# Nanobody mutations at the interface with Immunity protein 74

The target was Immunity protein 74 from *Actinoplanes*, possibly a single domain of it.

Target sequence: MTVRELHPQQALHVESGVTLGGAGREAMALRLGEHVLTLPVDRGYRQLRFFIPTEPRWDDDGELLPPEIADNLQAIITEIAVFWEQEPEFRSIFR

Starting nanobody, numbered sequentially along the chain: EVQLVESGGGVVQPGGSLRLSCVASRIIVESSVMAWYRQTPGNQRDWLATIYGSGKLKYADSVKGRFTVSRDNAKNTVYLQMNSLRPEDTALYYCRDLFGNYWGQGTLVTVSS

Predicted complex (target, then binder):
């Protein structure tokens, strides 16, 4: 369960290969290889609220995330948020 | 500061063709993942096509075979060639930088008999 900072505000979850980084003030980009999923994010005092689609799909090709990523998405994001000393919060969105 | 500017939209008859352009500033399109979307009133933006930094291409089923995305790295520009246009292709067309989550202003395409 190792998280590494690649660049300011861009972190790698080593086990999964997923990266999460800023994508403007109200979103973060989740990447795996060349795939990208942009997640809406509300930023609070030491808190990040992520809005997660109920059936996540890559923005670049519309395909479903791999089950090992999709089923563990909140856990992966939590490890990254904790590395950033932020309290993660999750909301499901219908999309 | 990042700007994406779409152009090339207009009015065409069914079966016609249009070529849209997306000129980028303050990013390098070859170093990002660039995509085209379209939107009709009251609906979400629909993904159409993606060009990766490598030049790899992906298309939504609804436009595959009719639309072609390409890139001119020297002009920092992404194109969408739209052929065999149908009335249901009428929409506002956007380009997007997926890494930075930047959008252009959109260019209107109207396919009307």

All structures and binding outcomes were computed, and none was measured.

## CDR3 and CDR2 at the target surface

The first trial combined F99L and N101S in CDR3, where Phe99 had packed against target Arg31 and Val36, and Asn101 against target Thr38. The predicted interface was less stable than that of the starting design. No reliable pose emerged; smaller side chains may have covered this surface poorly, but neither mutation could be blamed alone.

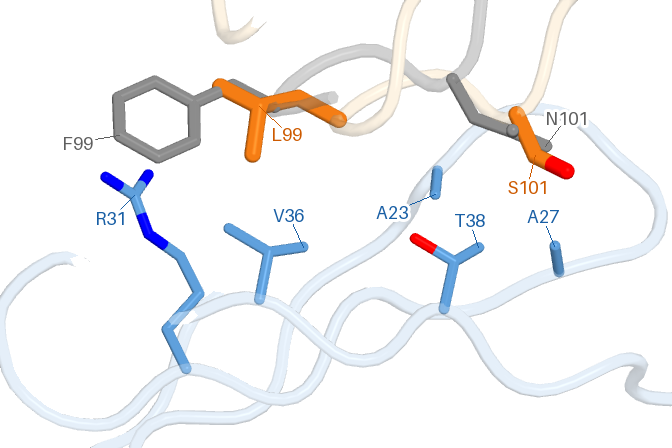
F99L and N101S near target Arg31, Val36 and Thr38, with old side chains in gray, new ones in orange and target residues in blue. Throughout, dashed lines are the polar contacts of just the one model drawn; the text follows the consensus of the predictions, so the two can differ.

The next trial paired Y52W with N101V. In CDR2, Tyr52 had touched target Glu34 and Asp60 and hydrogen-bonded to the latter, while Asn101 lay against target Thr38. The variant's predicted affinity sank below the running best, still the starting design. Its placement was uncertain, and either the bulkier ring or the loss of the asparagine amide could have contributed.

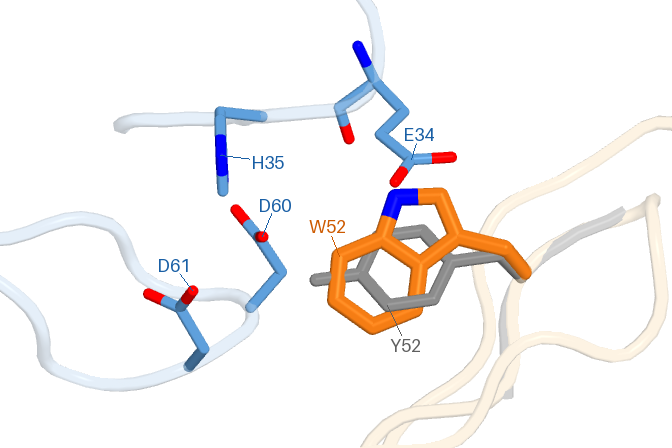
Y52W, overlaid on the earlier pose, near target Glu34, Asp60 and Asp61.

Y52A removed that same tyrosine ring from beside target Glu34 and Asp60. The prediction was a large improvement, and this design became the running best. Ala52 touched only Glu34, which lost its salt bridge to binder Lys56 but gained packing from binder Val33 and backbone hydrogen bonds with binder Gly53 and Ser54. Removing the ring probably let CDR2 settle around the glutamate.

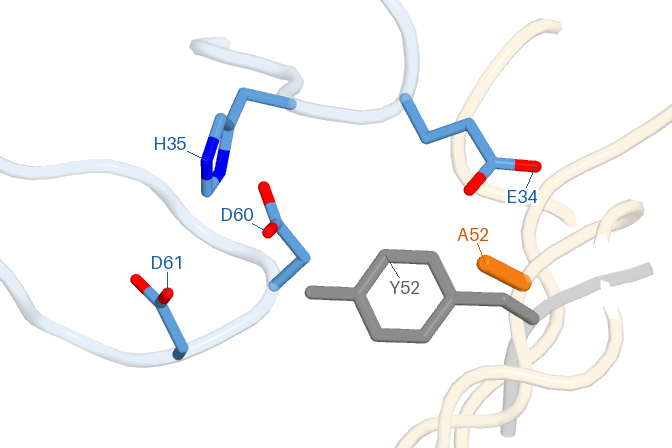
Y52A near target Glu34, Asp60 and Asp61.

G53H added a side chain to the glycine whose backbone bonded to target Glu34. The modelled interface was less stable. His53 kept the bond and added packing on Glu34, so the contacts did not explain the decline; the loop may have accommodated histidine less easily than glycine.

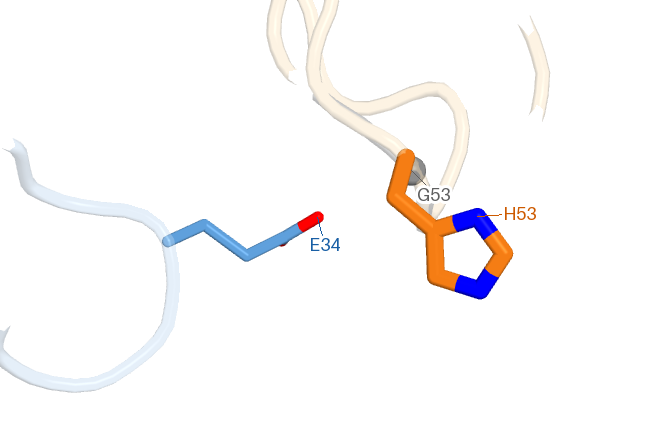
G53H beside target Glu34.

## Around target Arg31, Glu34 and Val36

F99Y added a hydroxyl to the CDR3 ring resting on target Arg31 and Val36. Predicted affinity rose above the running best, and the mutation was carried forward with Ala52. Tyr99 kept both contacts, while binder Asn101 lost one with target Ala23. No new hydrogen bond accounted for the gain, although a more polar ring might suit a neighbouring arginine.

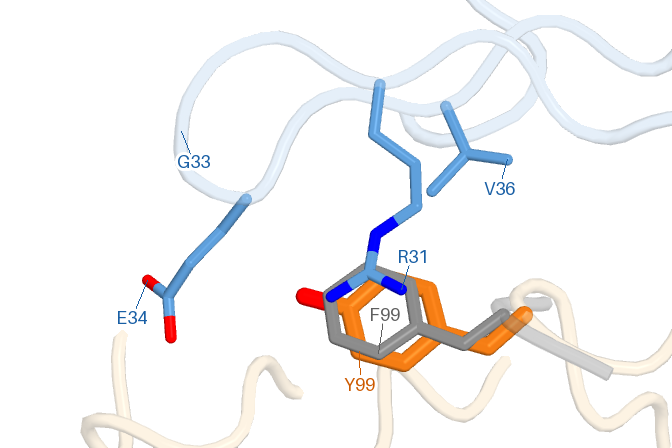
F99Y near target Arg31 and Val36.

S54T and G100S were tried together. Ser54 had bonded to target Glu34 through both backbone and side chain, whereas Gly100 only grazed target Ala23 and Gly24. A steep decline in affinity was predicted. Thr54 kept both bonds and added packing, and Ser100 remained peripheral. The contacts offered no explanation, though either mutation could have disturbed the shape of its loop.

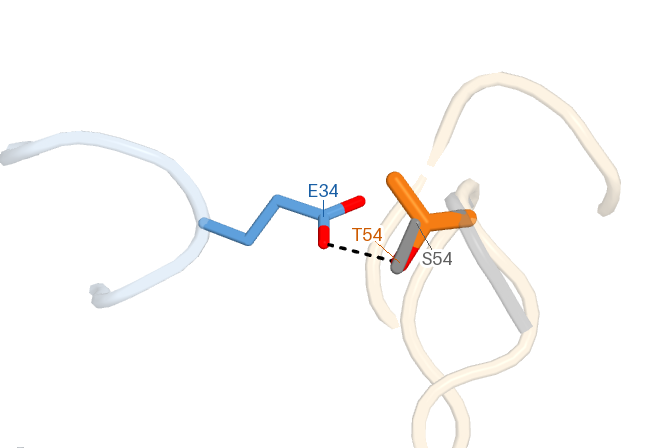
S54T beside target Glu34.

## CDR2 and the acidic loops

S54H and K58H replaced the serine bonded to target Glu34 and a lysine that by then formed salt bridges with target Asp60 and Asp61. The predicted interface was far less stable, and the binder could not be placed with confidence. Histidine is bulkier than serine and, unlike lysine, mostly uncharged at neutral pH, so either change might have spoiled the fit to these carboxylates.

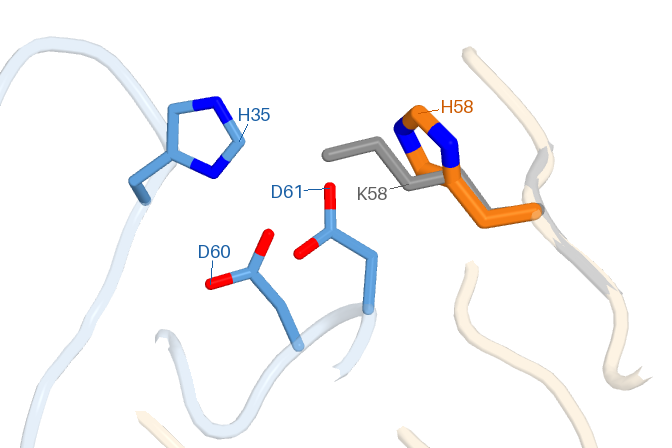
K58H, overlaid on the earlier pose, near target Asp60 and Asp61.

A52R introduced a long, positive side chain where alanine had touched target Glu34. Predicted affinity fell far below the running best. Arg52 nevertheless kept that contact and formed salt bridges with target Asp60 and Asp61. Complementary charge was apparently not enough, and the contacts left the loss unexplained.

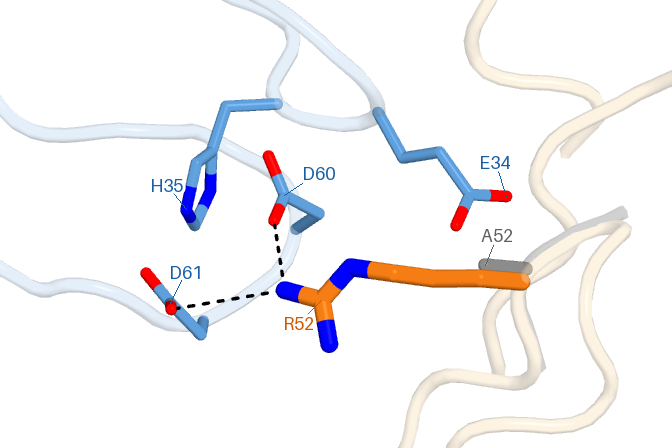
A52R near target Glu34, Asp60 and Asp61.

A52R was then combined with G53P, altering both the alanine against target Glu34 and the glycine bonded to it. The prediction was an improvement over the running best, and both mutations were retained. Arg52 made the same salt bridges as in the preceding trial, while Pro53, which has no backbone NH to donate, packed on Glu34 instead. Binder Val33 reached target Val36, and binder Asn101 shifted from target Thr38 to Ala23. Two salt bridges disappeared, from binder Lys58 to target Asp61 and from binder Arg96 to target Asp59. Only the proline distinguished this variant from A52R alone, suggesting that its rigid ring held CDR2 in a shape that suited the arginine.

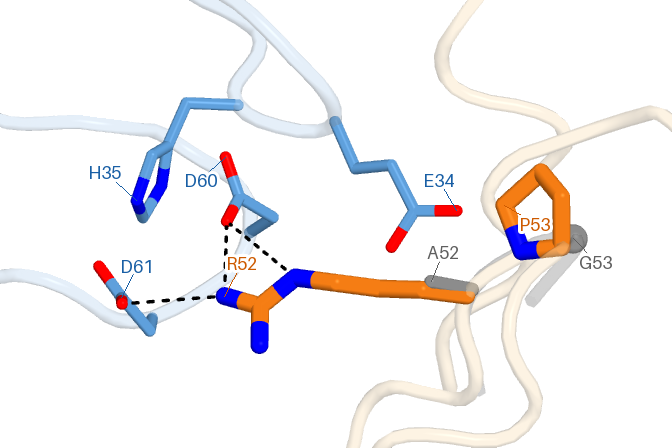
A52R and G53P near target Glu34, Asp60 and Asp61.

## The CDR3 margin and the flank of CDR2

G100D placed a negative charge at the glycine that skimmed target Ala23 and Gly24. The modelled interface was much less stable. Asp100 made no closer contact, so the cause was unclear. Since the variant carrying Ser100 had also fared badly, CDR3 may have needed the backbone freedom of glycine.

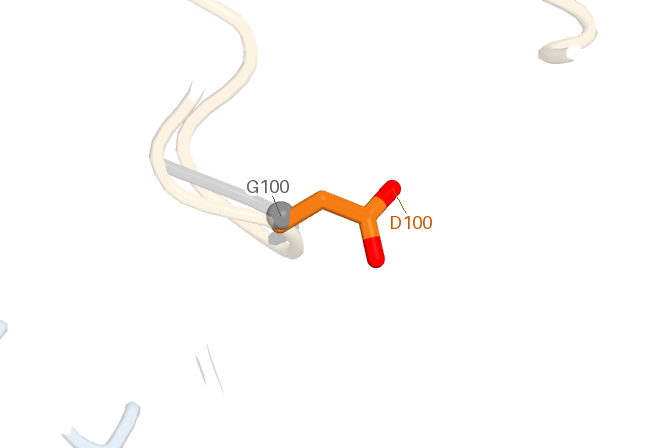
G100D, with no target residue close enough to be drawn.

K58Y replaced the lysine that still packed against target Asp61. The variant's predicted affinity dropped far below the running best, and no dependable pose was found. A neutral aromatic ring probably matched this acidic loop less well than a flexible, positive chain.

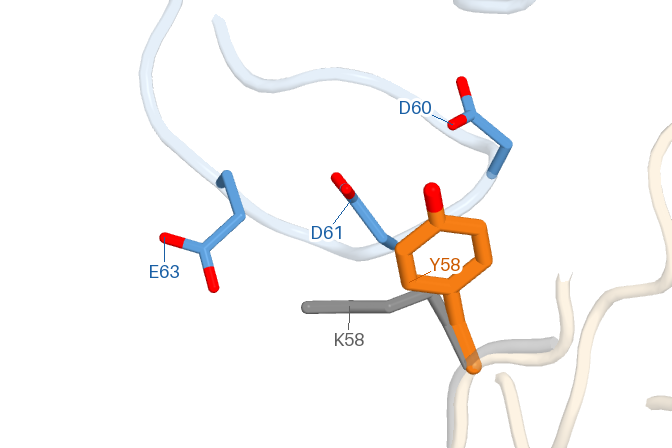
K58Y, overlaid on the earlier pose, near target Asp60, Asp61 and Glu63.

P53A and Y99N together removed the proline on target Glu34 and the tyrosine on target Arg31 and Val36. A large decline in affinity was predicted, again without a well-defined complex. Either a looser CDR2 or the missing aromatic surface could have been responsible.

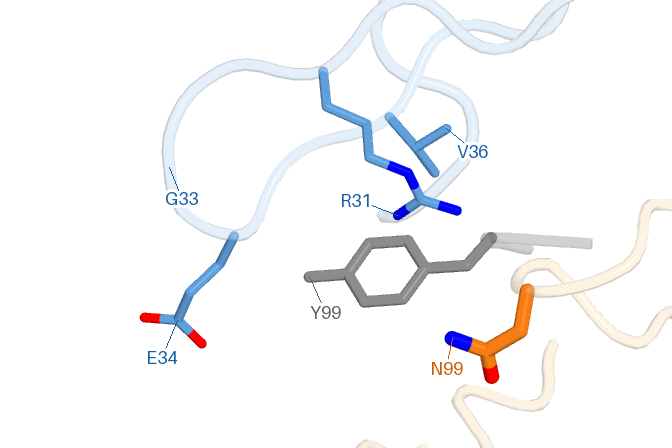
Y99N near target Arg31 and Val36.

K58G deleted the side chain lying against target Asp61. The predicted interface was less stable, though the penalty was smaller than with tyrosine. Gly58 made no persistent target contact, suggesting that the lysine had been useful even without a salt bridge.

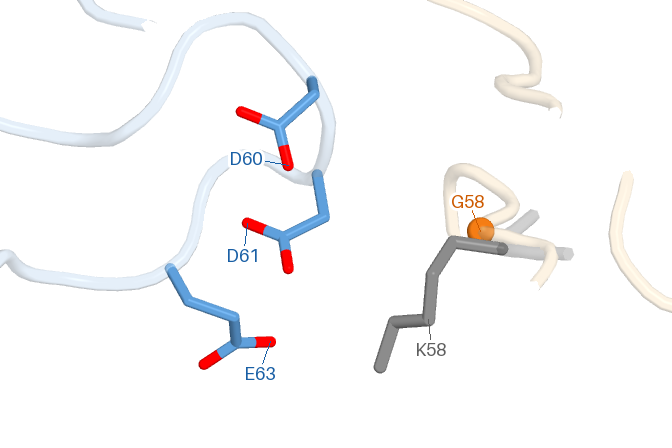
K58G near target Asp60, Asp61 and Glu63.

## Binder positions 52 and 53

R52L substituted a hydrophobic side chain for the arginine that touched target Glu34 and paired with target Asp60 and Asp61. Predicted affinity sank far below the running best. Leu52 kept only the Glu34 contact, while binder Pro53 left Glu34 and binder Asn101 left target Ala23. Binder Lys58 took over both salt bridges and binder Arg96 regained target Asp59, but these apparently could not replace the arginine in the proline-containing loop.

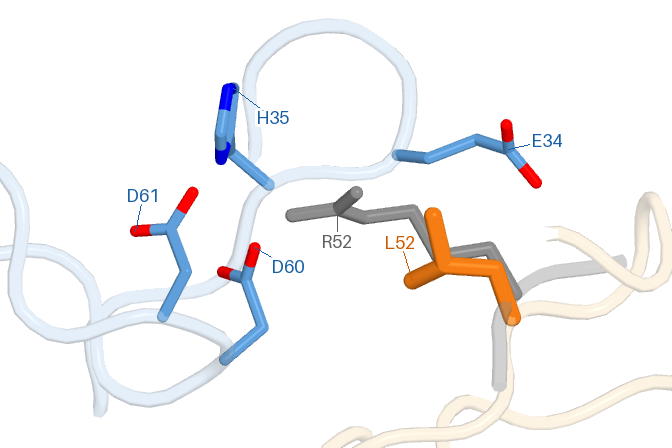
R52L near target Glu34, Asp60 and Asp61.

P53I exchanged the proline packed on target Glu34 for a branched side chain. The prediction was a marked decline from the running best. Ile53 restored the backbone bond to Glu34, and binder Arg52, Arg96 and Asn101 gained contacts with target His35, Asp59 and Thr38, respectively. The loss despite these additions supported the inference that Arg52 depended on the constraint of proline.

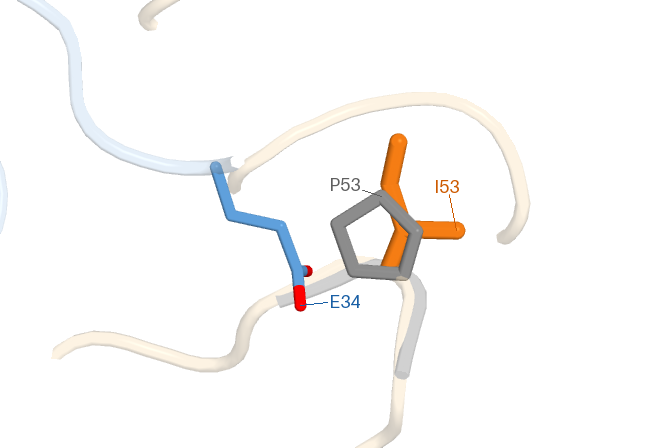
P53I beside target Glu34.

R52P with P53A moved the proline back one position, removing the arginine's salt bridges to target Asp60 and Asp61 and changing both residues packed on target Glu34. The modelled interface was less stable. Pro52 touched Glu34, Ala53 bonded to it through the backbone, and binder Lys58 and Arg96 recovered salt bridges to target Asp61 and Asp59. However, binder Val33 lost target Val36 and binder Leu98 lost target Asp59. The decline was milder than with R52L or P53I, perhaps because a compact residue at 52 relied less on Pro53.

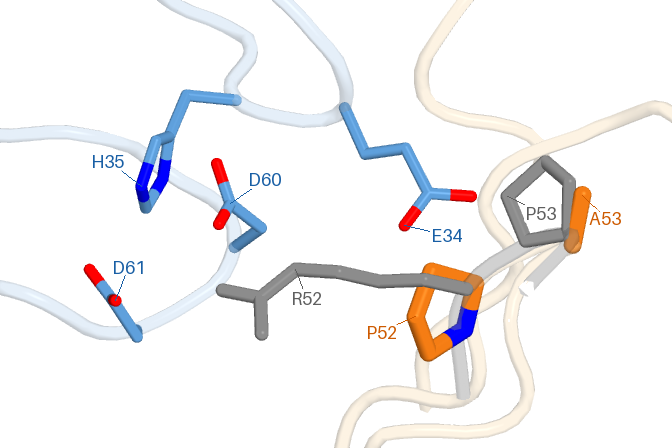
R52P and P53A near target Glu34, Asp60 and Asp61.

## The interface as a whole

The best design carried Y52R, G53P and F99Y. It had a confidently modelled interface and was predicted to bind far better than the starting nanobody.

Final sequence: EVQLVESGGGVVQPGGSLRLSCVASRIIVESSVMAWYRQTPGNQRDWLATIRPSGKLKYADSVKGRFTVSRDNAKNTVYLQMNSLRPEDTALYYCRDLYGNYWGQGTLVTVSS

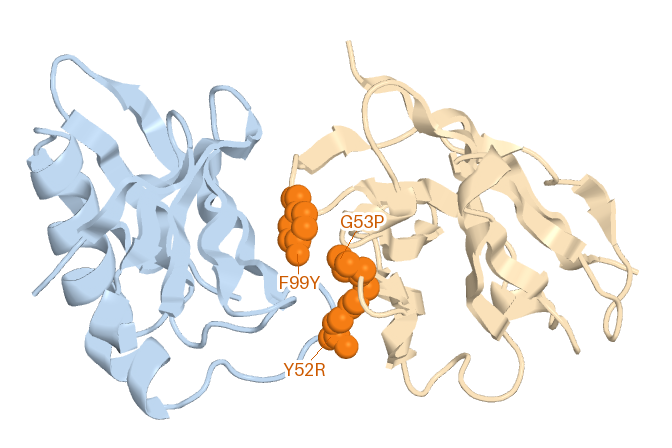
The final complex, with the target in pale blue, the binder in pale orange and side chains that differ from the start as orange spheres.

The predictions favored a binder that surrounded target Glu34 and presented positive side chains to the acidic loop at target Asp59 to Asp61. In CDR2, this meant Arg52 together with Pro53, Ser54 bonded to the glutamate, and Lys58 against Asp61. Alanine was a good alternative at 52 when glycine followed it. In CDR3, they favored tyrosine at 99 over target Arg31 and Val36, and glycine at 100. Binder Tyr37, Trp47 and Thr50 hydrogen-bonded to the acidic loop's backbone, Arg96 bonded to target Thr38, and Val33 and Leu98 covered target Val36, although none of these was varied.

The predictions disfavored Arg52 without Pro53, leucine at 52, histidine or isoleucine at 53, tyrosine or glycine at 58, and aspartate at 100. Additional contacts alone were a poor guide, and the fit of neighbouring loop residues appeared to matter more.